Tuning a minibinder against an F5/8 type C domain-containing protein

The target is an F5/8 type C domain-containing protein from Panheteroptera.

Target sequence, possibly a single domain: MDLINNISVSSVLNRDSKTFGKKNIIDGSSDTCWHSAEGTPQWVKFSFKEDVTIKGFEIQFQGGFAGKQCTFKNHTAHNEEEQFYSEDINGVQKFLLTKPMAGNIFSFHFETSTDFFGRIVIYGVKFLFDDS

Starting minibinder: MKRIEVMLRPKEPLPEEKREKLKKEGFLKKGNWYALPVENVESDEEALKKLKEIAKEVGVKIKDPSAAPLTKEQFKKLVEIAKKQ

This is the structural model for those sequences.
Amino acid sequence: MDLINNISVSSVLNRDSKTFGKKNIIDGSSDTCWHSAEGTPQWVKFSFKEDVTIKGFEIQFQGGFAGKQCTFKNHTAHNEEEQFYSEDINGVQKFLLTKPMAGNIFSFHFETSTDFFGRIVIYGVKFLFDDS
Amino acid sequence: MKRIEVMLRPKEPLPEEKREKLKKEGFLKKGNWYALPVENVESDEEALKKLKEIAKEVGVKIKDPSAAPLTKEQFKKLVEIAKKQ
Repeated sequence: MDLINNISVSSVLNRDSKTFGKKNIIDGSSDTCWHSAEGTPQWVKFSFKEDVTIKGFEIQFQGGFAGKQCTFKNHTAHNEEEQFYSEDINGVQKFLLTKPMAGNIFSFHFETSTDFFGRIVIYGVKFLFDDS
Repeated sequence: MKRIEVMLRPKEPLPEEKREKLKKEGFLKKGNWYALPVENVESDEEALKKLKEIAKEVGVKIKDPSAAPLTKEQFKKLVEIAKKQ
């Protein structure tokens, strides 16, 4: 993830960023995760070093702690957003946007969670870029 | 000692008999998952062993397991929810 400048998240379980922090989302390890605190909504925000064009993304949740009603937002000048609905499984899920989004600041918003307490657990996010 | 929520996703939809056996064991239905709050374990591995033992006794084949920590208050709340179902 050489293109990513910064990641921020809504919350971290027990404020333990070493164990459950935001960097685990892109570290390429399926053994490490971001684990949110209780409550909905939860979010994760990515800033990129330069403008990119995103055509989709892959997310791996922990089963039982998946986003249900999710929104991907472009915070750059267009204020674009698209809703998506994930399955409550451990596997990597791939989502393609209806149209590519160009910008340098994006976020995932998990309006609902499959967890009784609203927690979200993500092992990884990988962006699919449009190199055209 | 820890409090852990262990979960299983069954390989196939469970017949009513098996769903009732899991409910009697204290499981909650959580979408496609069945969750069990456990306490007095030293690790996720110990908690998952209990999950697998119960699944074997009930005759449930596990497609995926999952485990996550619980606070004392979350544990109490899950136990209460399980009793109400």

All structures and binding outcomes here are computed predictions, not measurements.

Step 1. What do E5→K and P69→M, in strands 1 and 4, do to the starting binder?

Prediction: Predicted affinity drops sharply, and the variant cannot be placed reliably. In the starting design, which remains the parent, E5 forms a salt bridge with target R119, while P69 rests against target H35 and hydrogen-bonds to R119 through its backbone. Lysine probably repels that arginine, though either mutation could be responsible.

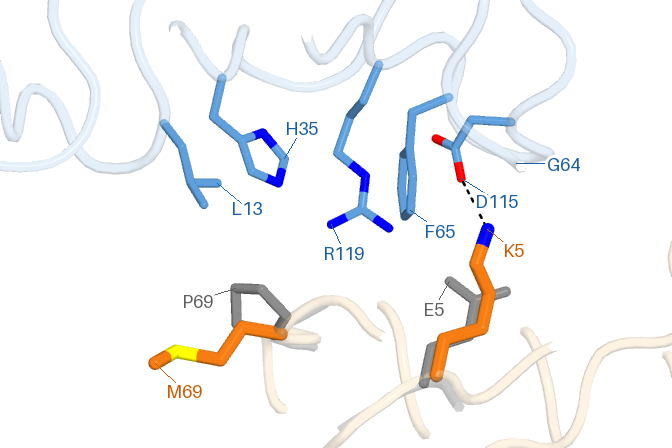
E5→K and P69→M near target H35 and R119, with old side chains gray, new ones orange and target residues blue. Only one of the repeated predictions is pictured each time, with dashes for its possible hydrogen bonds; a bond that most other predictions lack is treated as absent in the text.

Step 2. What if two helix residues become alanine, through K24→A and L78→A?

Prediction: The variant is predicted to bind far more weakly, with no dependable binding mode. Binder K24 has no steady target contact, but L78 sits against target F116 and F117. Removing hydrophobic bulk from those rings is the likelier cause.

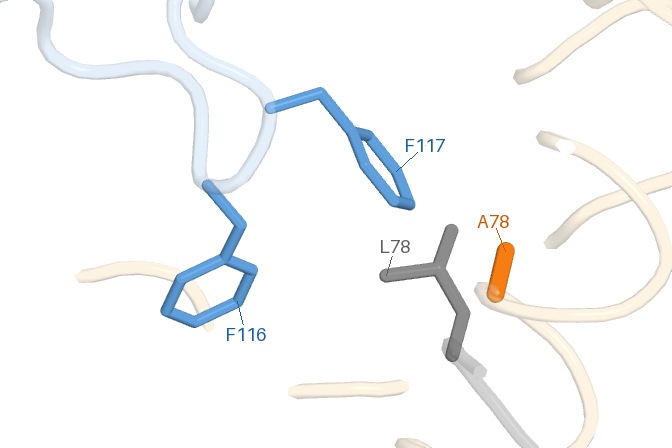
L78→A beside target F116 and F117.

Step 3. How do A67→P, P69→F and L70→K fare in strand 4 and the following loop?

Prediction: They are computed to be strongly unfavorable, leaving the complex uncertain. The parent's A67 backbone hydrogen-bonds to target Q62, and proline, rigid and lacking an amide hydrogen, could disturb that arrangement. The new phenylalanine may also crowd target H35, and the lysine may repel target R119.

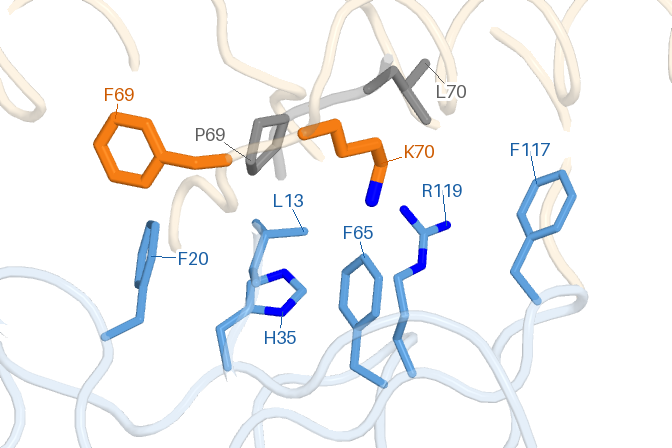
P69→F and L70→K near target H35, F117 and R119.

Step 4. What about S66→T in strand 4 with Q74→W in helix 3?

Prediction: Predicted affinity is much lower, and no convincing interface emerges. Binder S66 hydrogen-bonds to target Q62 and G63, while Q74 hydrogen-bonds to target E38 and leans on F117. A branched threonine or a bulky tryptophan may fit these polar contacts poorly.

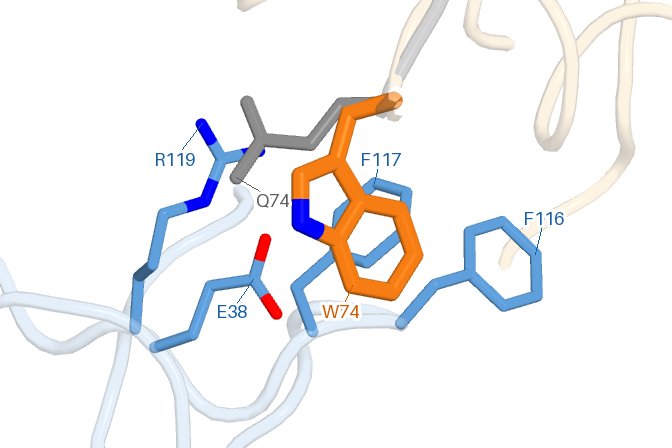
Q74→W overlaid on the parent's pose, near target E38 and F117.

Step 5. What follows from combining M7→S, W33→L and L78→T?

Prediction: The variant underperforms badly in silico, and its position is unresolved. In the parent, M7 covers target G64 and F65, W33 lies against target G63 and D88, and L78 meets target F116 and F117. Each replacement is smaller, and leucine cannot reproduce tryptophan's hydrogen bond to the D88 backbone, so several losses may add up.

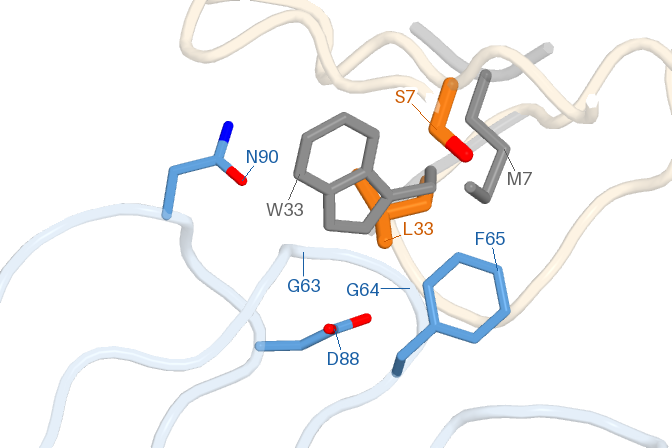
W33→L and M7→S near target G63, F65 and D88.

Step 6. How does E5→K behave alongside R9→I and K77→R?

Prediction: Predicted affinity decreases steeply, with no trustworthy complex to inspect. The mutations put at risk the packing of binder R9 on target I89 and of binder K77 on target F117. The charge reversal beside target R119, shared with step 1, is a natural suspect.

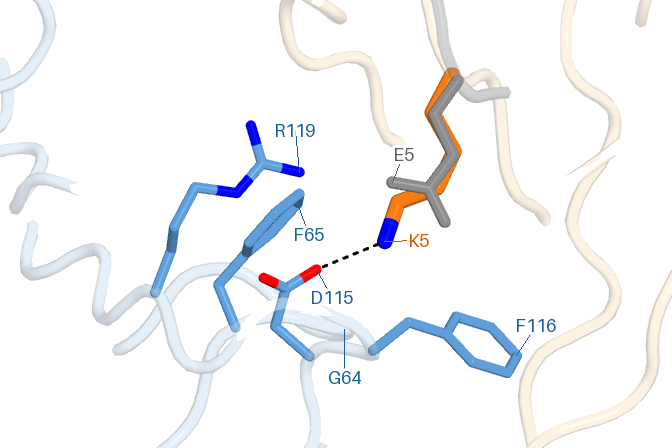
E5→K near target D115 and R119.

Step 7. What happens with E5→L and M7→G in strand 1, plus K56→V in helix 2?

Prediction: This design is predicted to bind more weakly. Leucine only grazes target R119 where glutamate forms a salt bridge, and glycine gives up the packing on target G64 and F65. Binder K30 also loses its links to target G64 and the D115 charge, gaining a hydrogen bond to T114. Position 56 stays out of contact, which points toward strand 1.

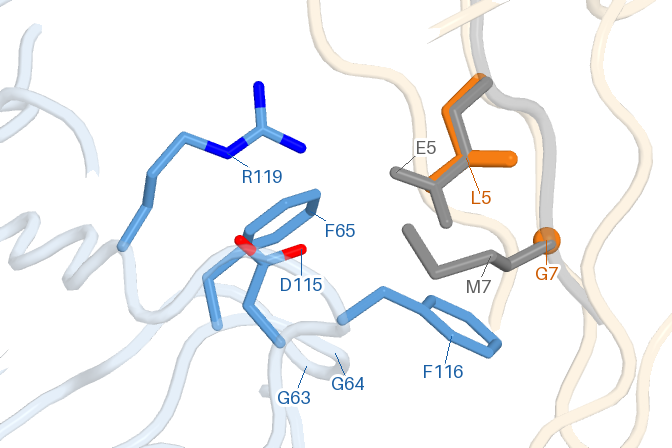
E5→L and M7→G near target G64, F65 and R119.

Step 8. Where do L28→F, K29→R and L70→Q lead?

Prediction: The set is computed to be highly unfavorable, and its placement is unreliable. In the parent's strand 2, L28 rests on target F116 and K29 brushes it, while loop residue L70 only skims target F117 and R119. Crowding by phenylalanine is possible, but these contacts do not clearly explain so large a loss.

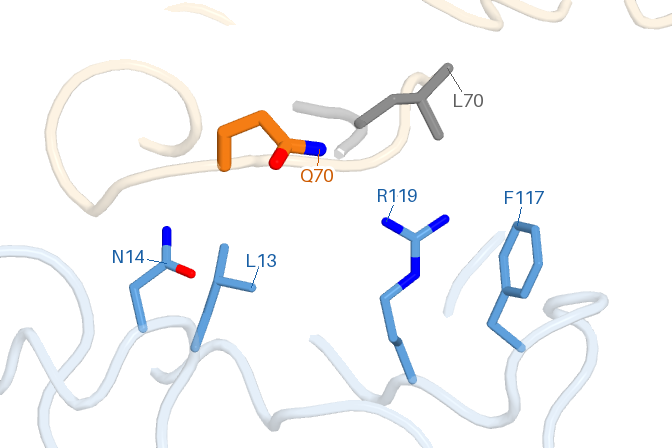
L70→Q overlaid on the parent's pose, near target L13, F117 and R119.

Step 9. What do D64→E and P65→A in strand 4 do together with I81→M in helix 3?

Prediction: Predicted affinity increases, and this design becomes the parent. Binder D64 hardly reaches target N90, whereas the longer E64 packs against it and hydrogen-bonds to its side chain and backbone. M81 reaches target F116, which I81 does not. The extra reach plausibly outweighs losing position 65's backbone hydrogen bond to N90 and binder R9's contact with target I89.

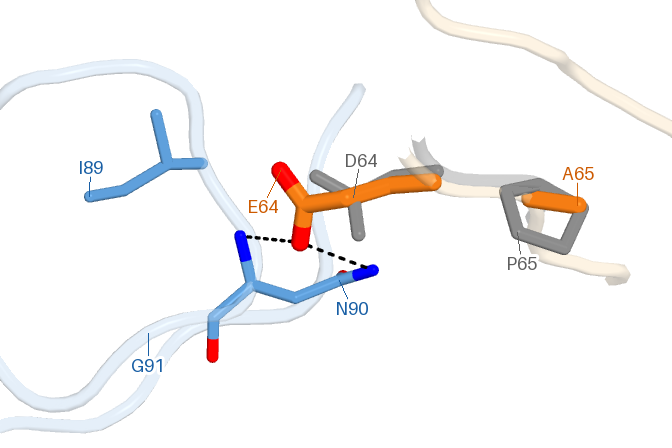
D64→E and P65→A beside target I89 and N90.

Step 10. How does the new parent respond to L28→N, K30→Q and A67→I?

Prediction: Predicted affinity is about the same, so the parent stays. Binder N28 loses contact with target F116, and Q30 gives up lysine's salt bridge to target D115 and hydrogen bond to G64. I67 keeps the backbone bond to target Q62. The strand 2 contacts seem dispensable here, unless something compensates, such as binder A65's renewed backbone bond to target N90.

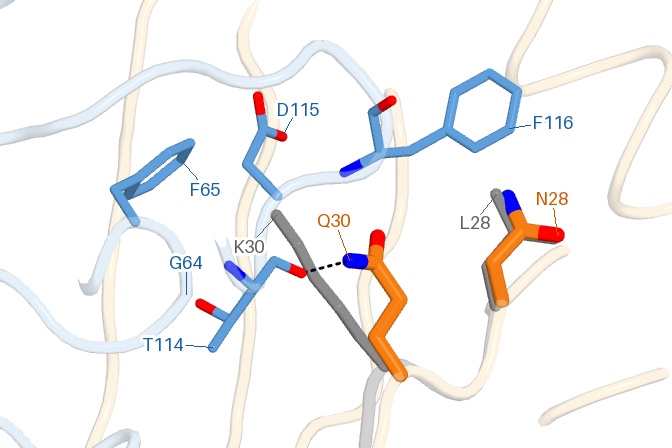
K30→Q and L28→N near target G64, D115 and F116.

Step 11. What is the effect of E5→S with L28→E?

Prediction: The pair underperforms by a wide margin in silico. Neither new side chain holds a steady contact, so the salt bridge to target R119 and the packing on F116 disappear. Binder K30 also loses its bonds to target G64 and D115. Since step 10 tolerates similar strand 2 losses, suspicion falls on removing E5 or adding negative charge at 28.

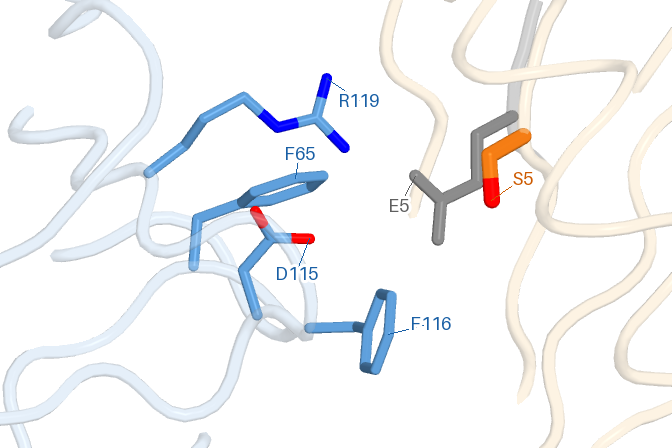
E5→S near target F65, D115 and R119.

Step 12. What comes of M7→L in strand 1 and S66→N in strand 4?

Prediction: The design is predicted to bind more tightly and takes over as parent. Leucine preserves the packing on target F65. Asparagine still lies against target Q62 and bonds to the G63 backbone, but trades a hydrogen bond with Q62 for one with N90, while binder E64 releases the N90 backbone. The longer amide may bridge these target loops better, although neither mutation is tested alone.

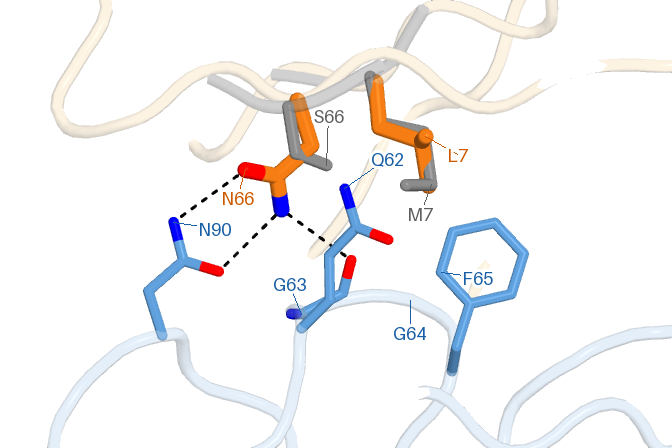
S66→N and M7→L near target Q62, G63, F65 and N90.

Step 13. How about K30→I, Q74→R and L78→F?

Prediction: Predicted affinity is far lower, with no credible arrangement of the partners. Isoleucine cannot make K30's polar contacts, arginine may be too long for Q74's place against target E38, and phenylalanine may crowd target F116 and F117. Their effects cannot be separated.

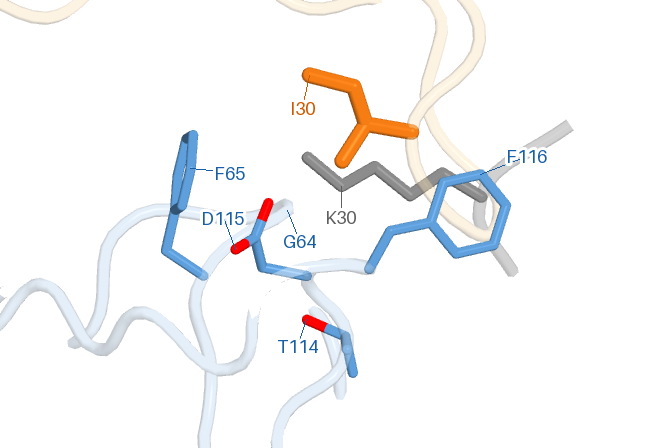
K30→I near target G64, D115 and F116.

Step 14. What do K63→E in strand 4 and K84→N in helix 3 bring?

Prediction: They are computed to be roughly neutral and are not kept. Neither position steadily touches the target before or after. Binder E64 shifts its hydrogen bond from the side chain of target N90 to its backbone, and binder W33 slips off N90, at no evident net cost.

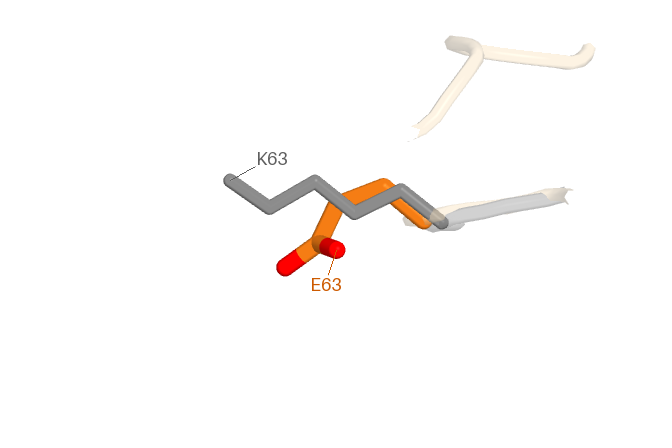
K63→E, with no target residue close enough to draw.

Step 15. And R3→L in strand 1, with K24→E and E25→Y in helix 1?

Prediction: The variant performs much like the parent in silico, and the parent stays. These positions lack steady target contacts in both designs, which probably explains their tolerance of quite different chemistry.

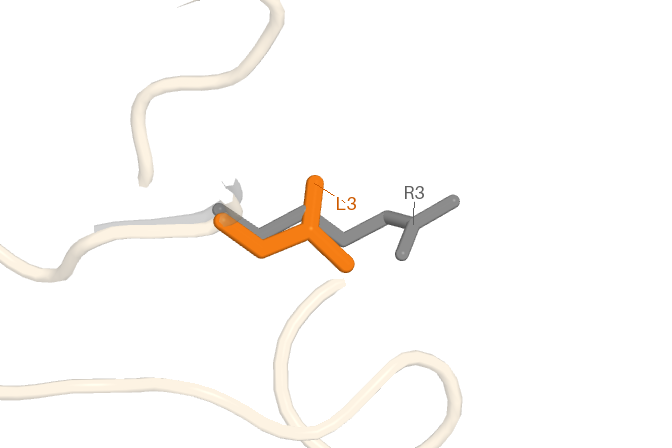
R3→L, with no target residue within drawing range.

Step 16. What happens when K30→S is paired with L70→E?

Prediction: Predicted affinity decreases greatly, and the binding mode becomes uncertain. Serine lacks K30's reach and charge toward target D115, though step 10 suggests that charge is optional. Binder L70 only brushes target R119, yet every variant making it polar fares much worse, hinting at a structural role that its contacts do not reveal.

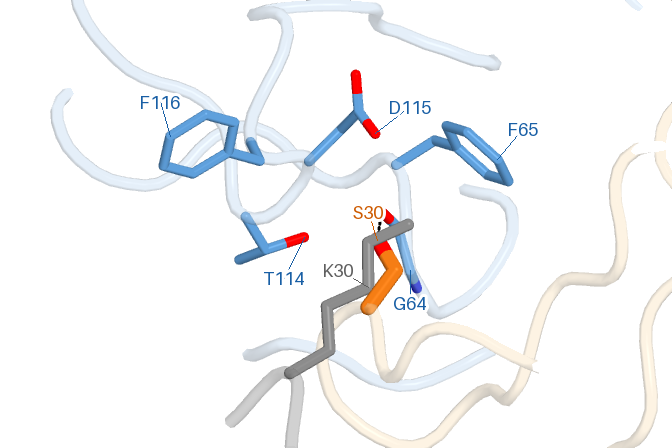
K30→S near target G64, D115 and F116.

Step 17. How do the charge reversals K11→E and R19→E play out?

Prediction: Predicted affinity is essentially unchanged, and neither is carried forward. These binder positions, in a loop and helix 1, make no lasting target contact with either charge.

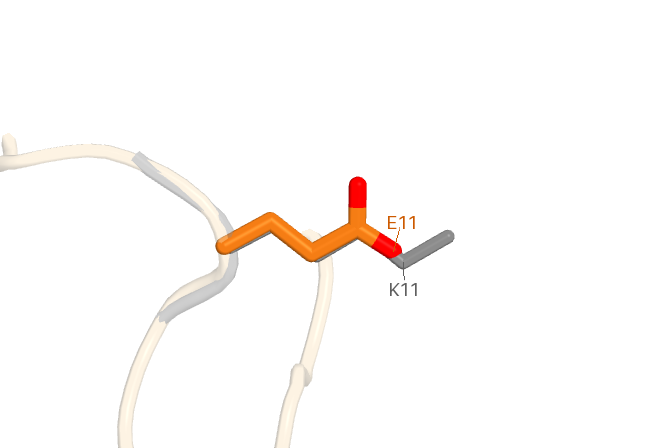
K11→E, with no target residue near enough to show.

Step 18. What results from E5→Q, K30→R and A68→E across the binder's strands?

Prediction: The combination is computed to be unfavorable. Binder Q5 packs on target F65 but offers R119 a hydrogen bond in place of a salt bridge. R30 retains the contact with target F116 and loses those with G64 and D115. E68 adds a hydrogen bond to target H35, apparently too little to compensate.

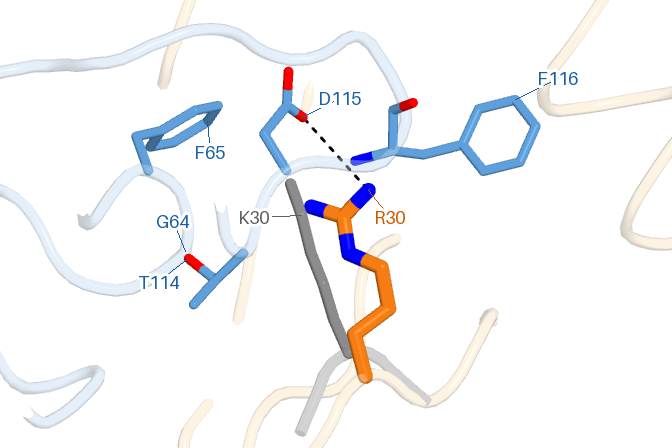
K30→R near target G64, D115 and F116.

Step 19. What about the hydrophobic swaps L7→V, L78→M and M81→V?

Prediction: The variant is predicted to bind about as tightly as the parent, which is retained. Binder V7 no longer packs on target F65, and positions 78 and 81 let go of target F116, although M78 still meets F117. The contacts do not explain why these losses cost so little.

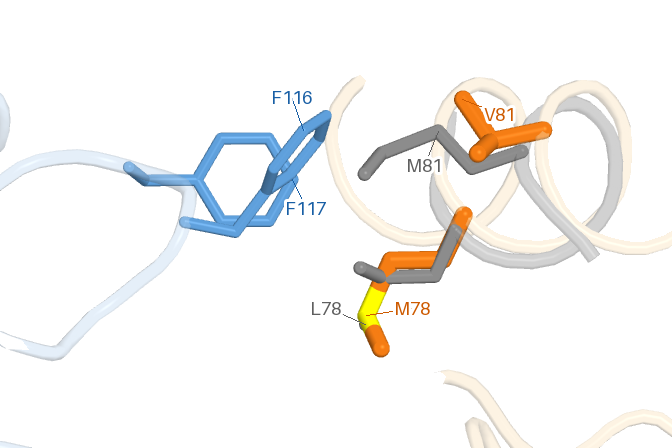
L78→M and M81→V beside target F116 and F117.

The best design is the one from step 12, carrying M7→L, D64→E, P65→A, S66→N and I81→M. Its predicted affinity is much higher than the starting design's, and its interface is modelled with confidence.

Final sequence: MKRIEVLLRPKEPLPEEKREKLKKEGFLKKGNWYALPVENVESDEEALKKLKEIAKEVGVKIKEANAAPLTKEQFKKLVEMAKKQ

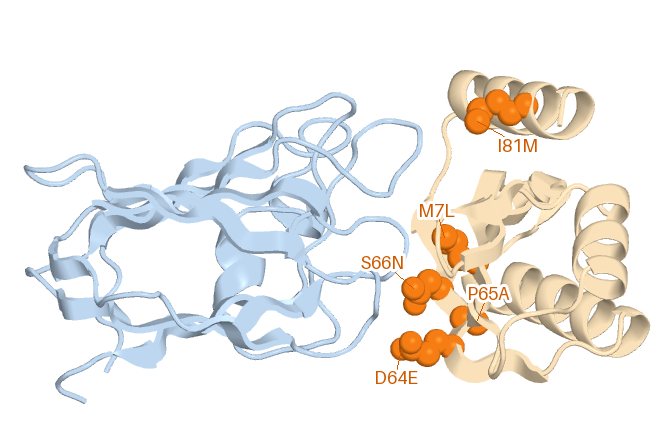
The final complex, with the target pale blue, the binder pale orange and side chains that differ from the start as orange spheres.

So what does this target want? Every step combines mutations, so preferences at single positions are inferences. The predictions favor glutamate at binder position 5, paired with target R119, since every variant replacing it underperforms. They also favor polar side chains long enough to reach target N90, as E64 and N66 do. Around these, the best design keeps W33 against target D88, the A67 backbone bonded to target Q62, the P69 backbone bonded to target R119, and Q74 bonded to target E38.

On the target's aromatic loop residues, the predictions favor nonaromatic hydrophobic partners: binder L7 and A68 on F65, and binder L78 and M81 on the F116 and F117 patch, flanked by L28 and K77. There is some latitude, as designs with methionine at 78, valine at 7 and 81, or asparagine at 28 and glutamine at 30 hold level.

The predictions argue against removing the charge at binder position 5. More tentatively, they disfavor small or aromatic residues at 78, polar residues at 70, and larger replacements for P69 or Q74. Changes confined to positions that do not contact the target leave predicted affinity about where it is.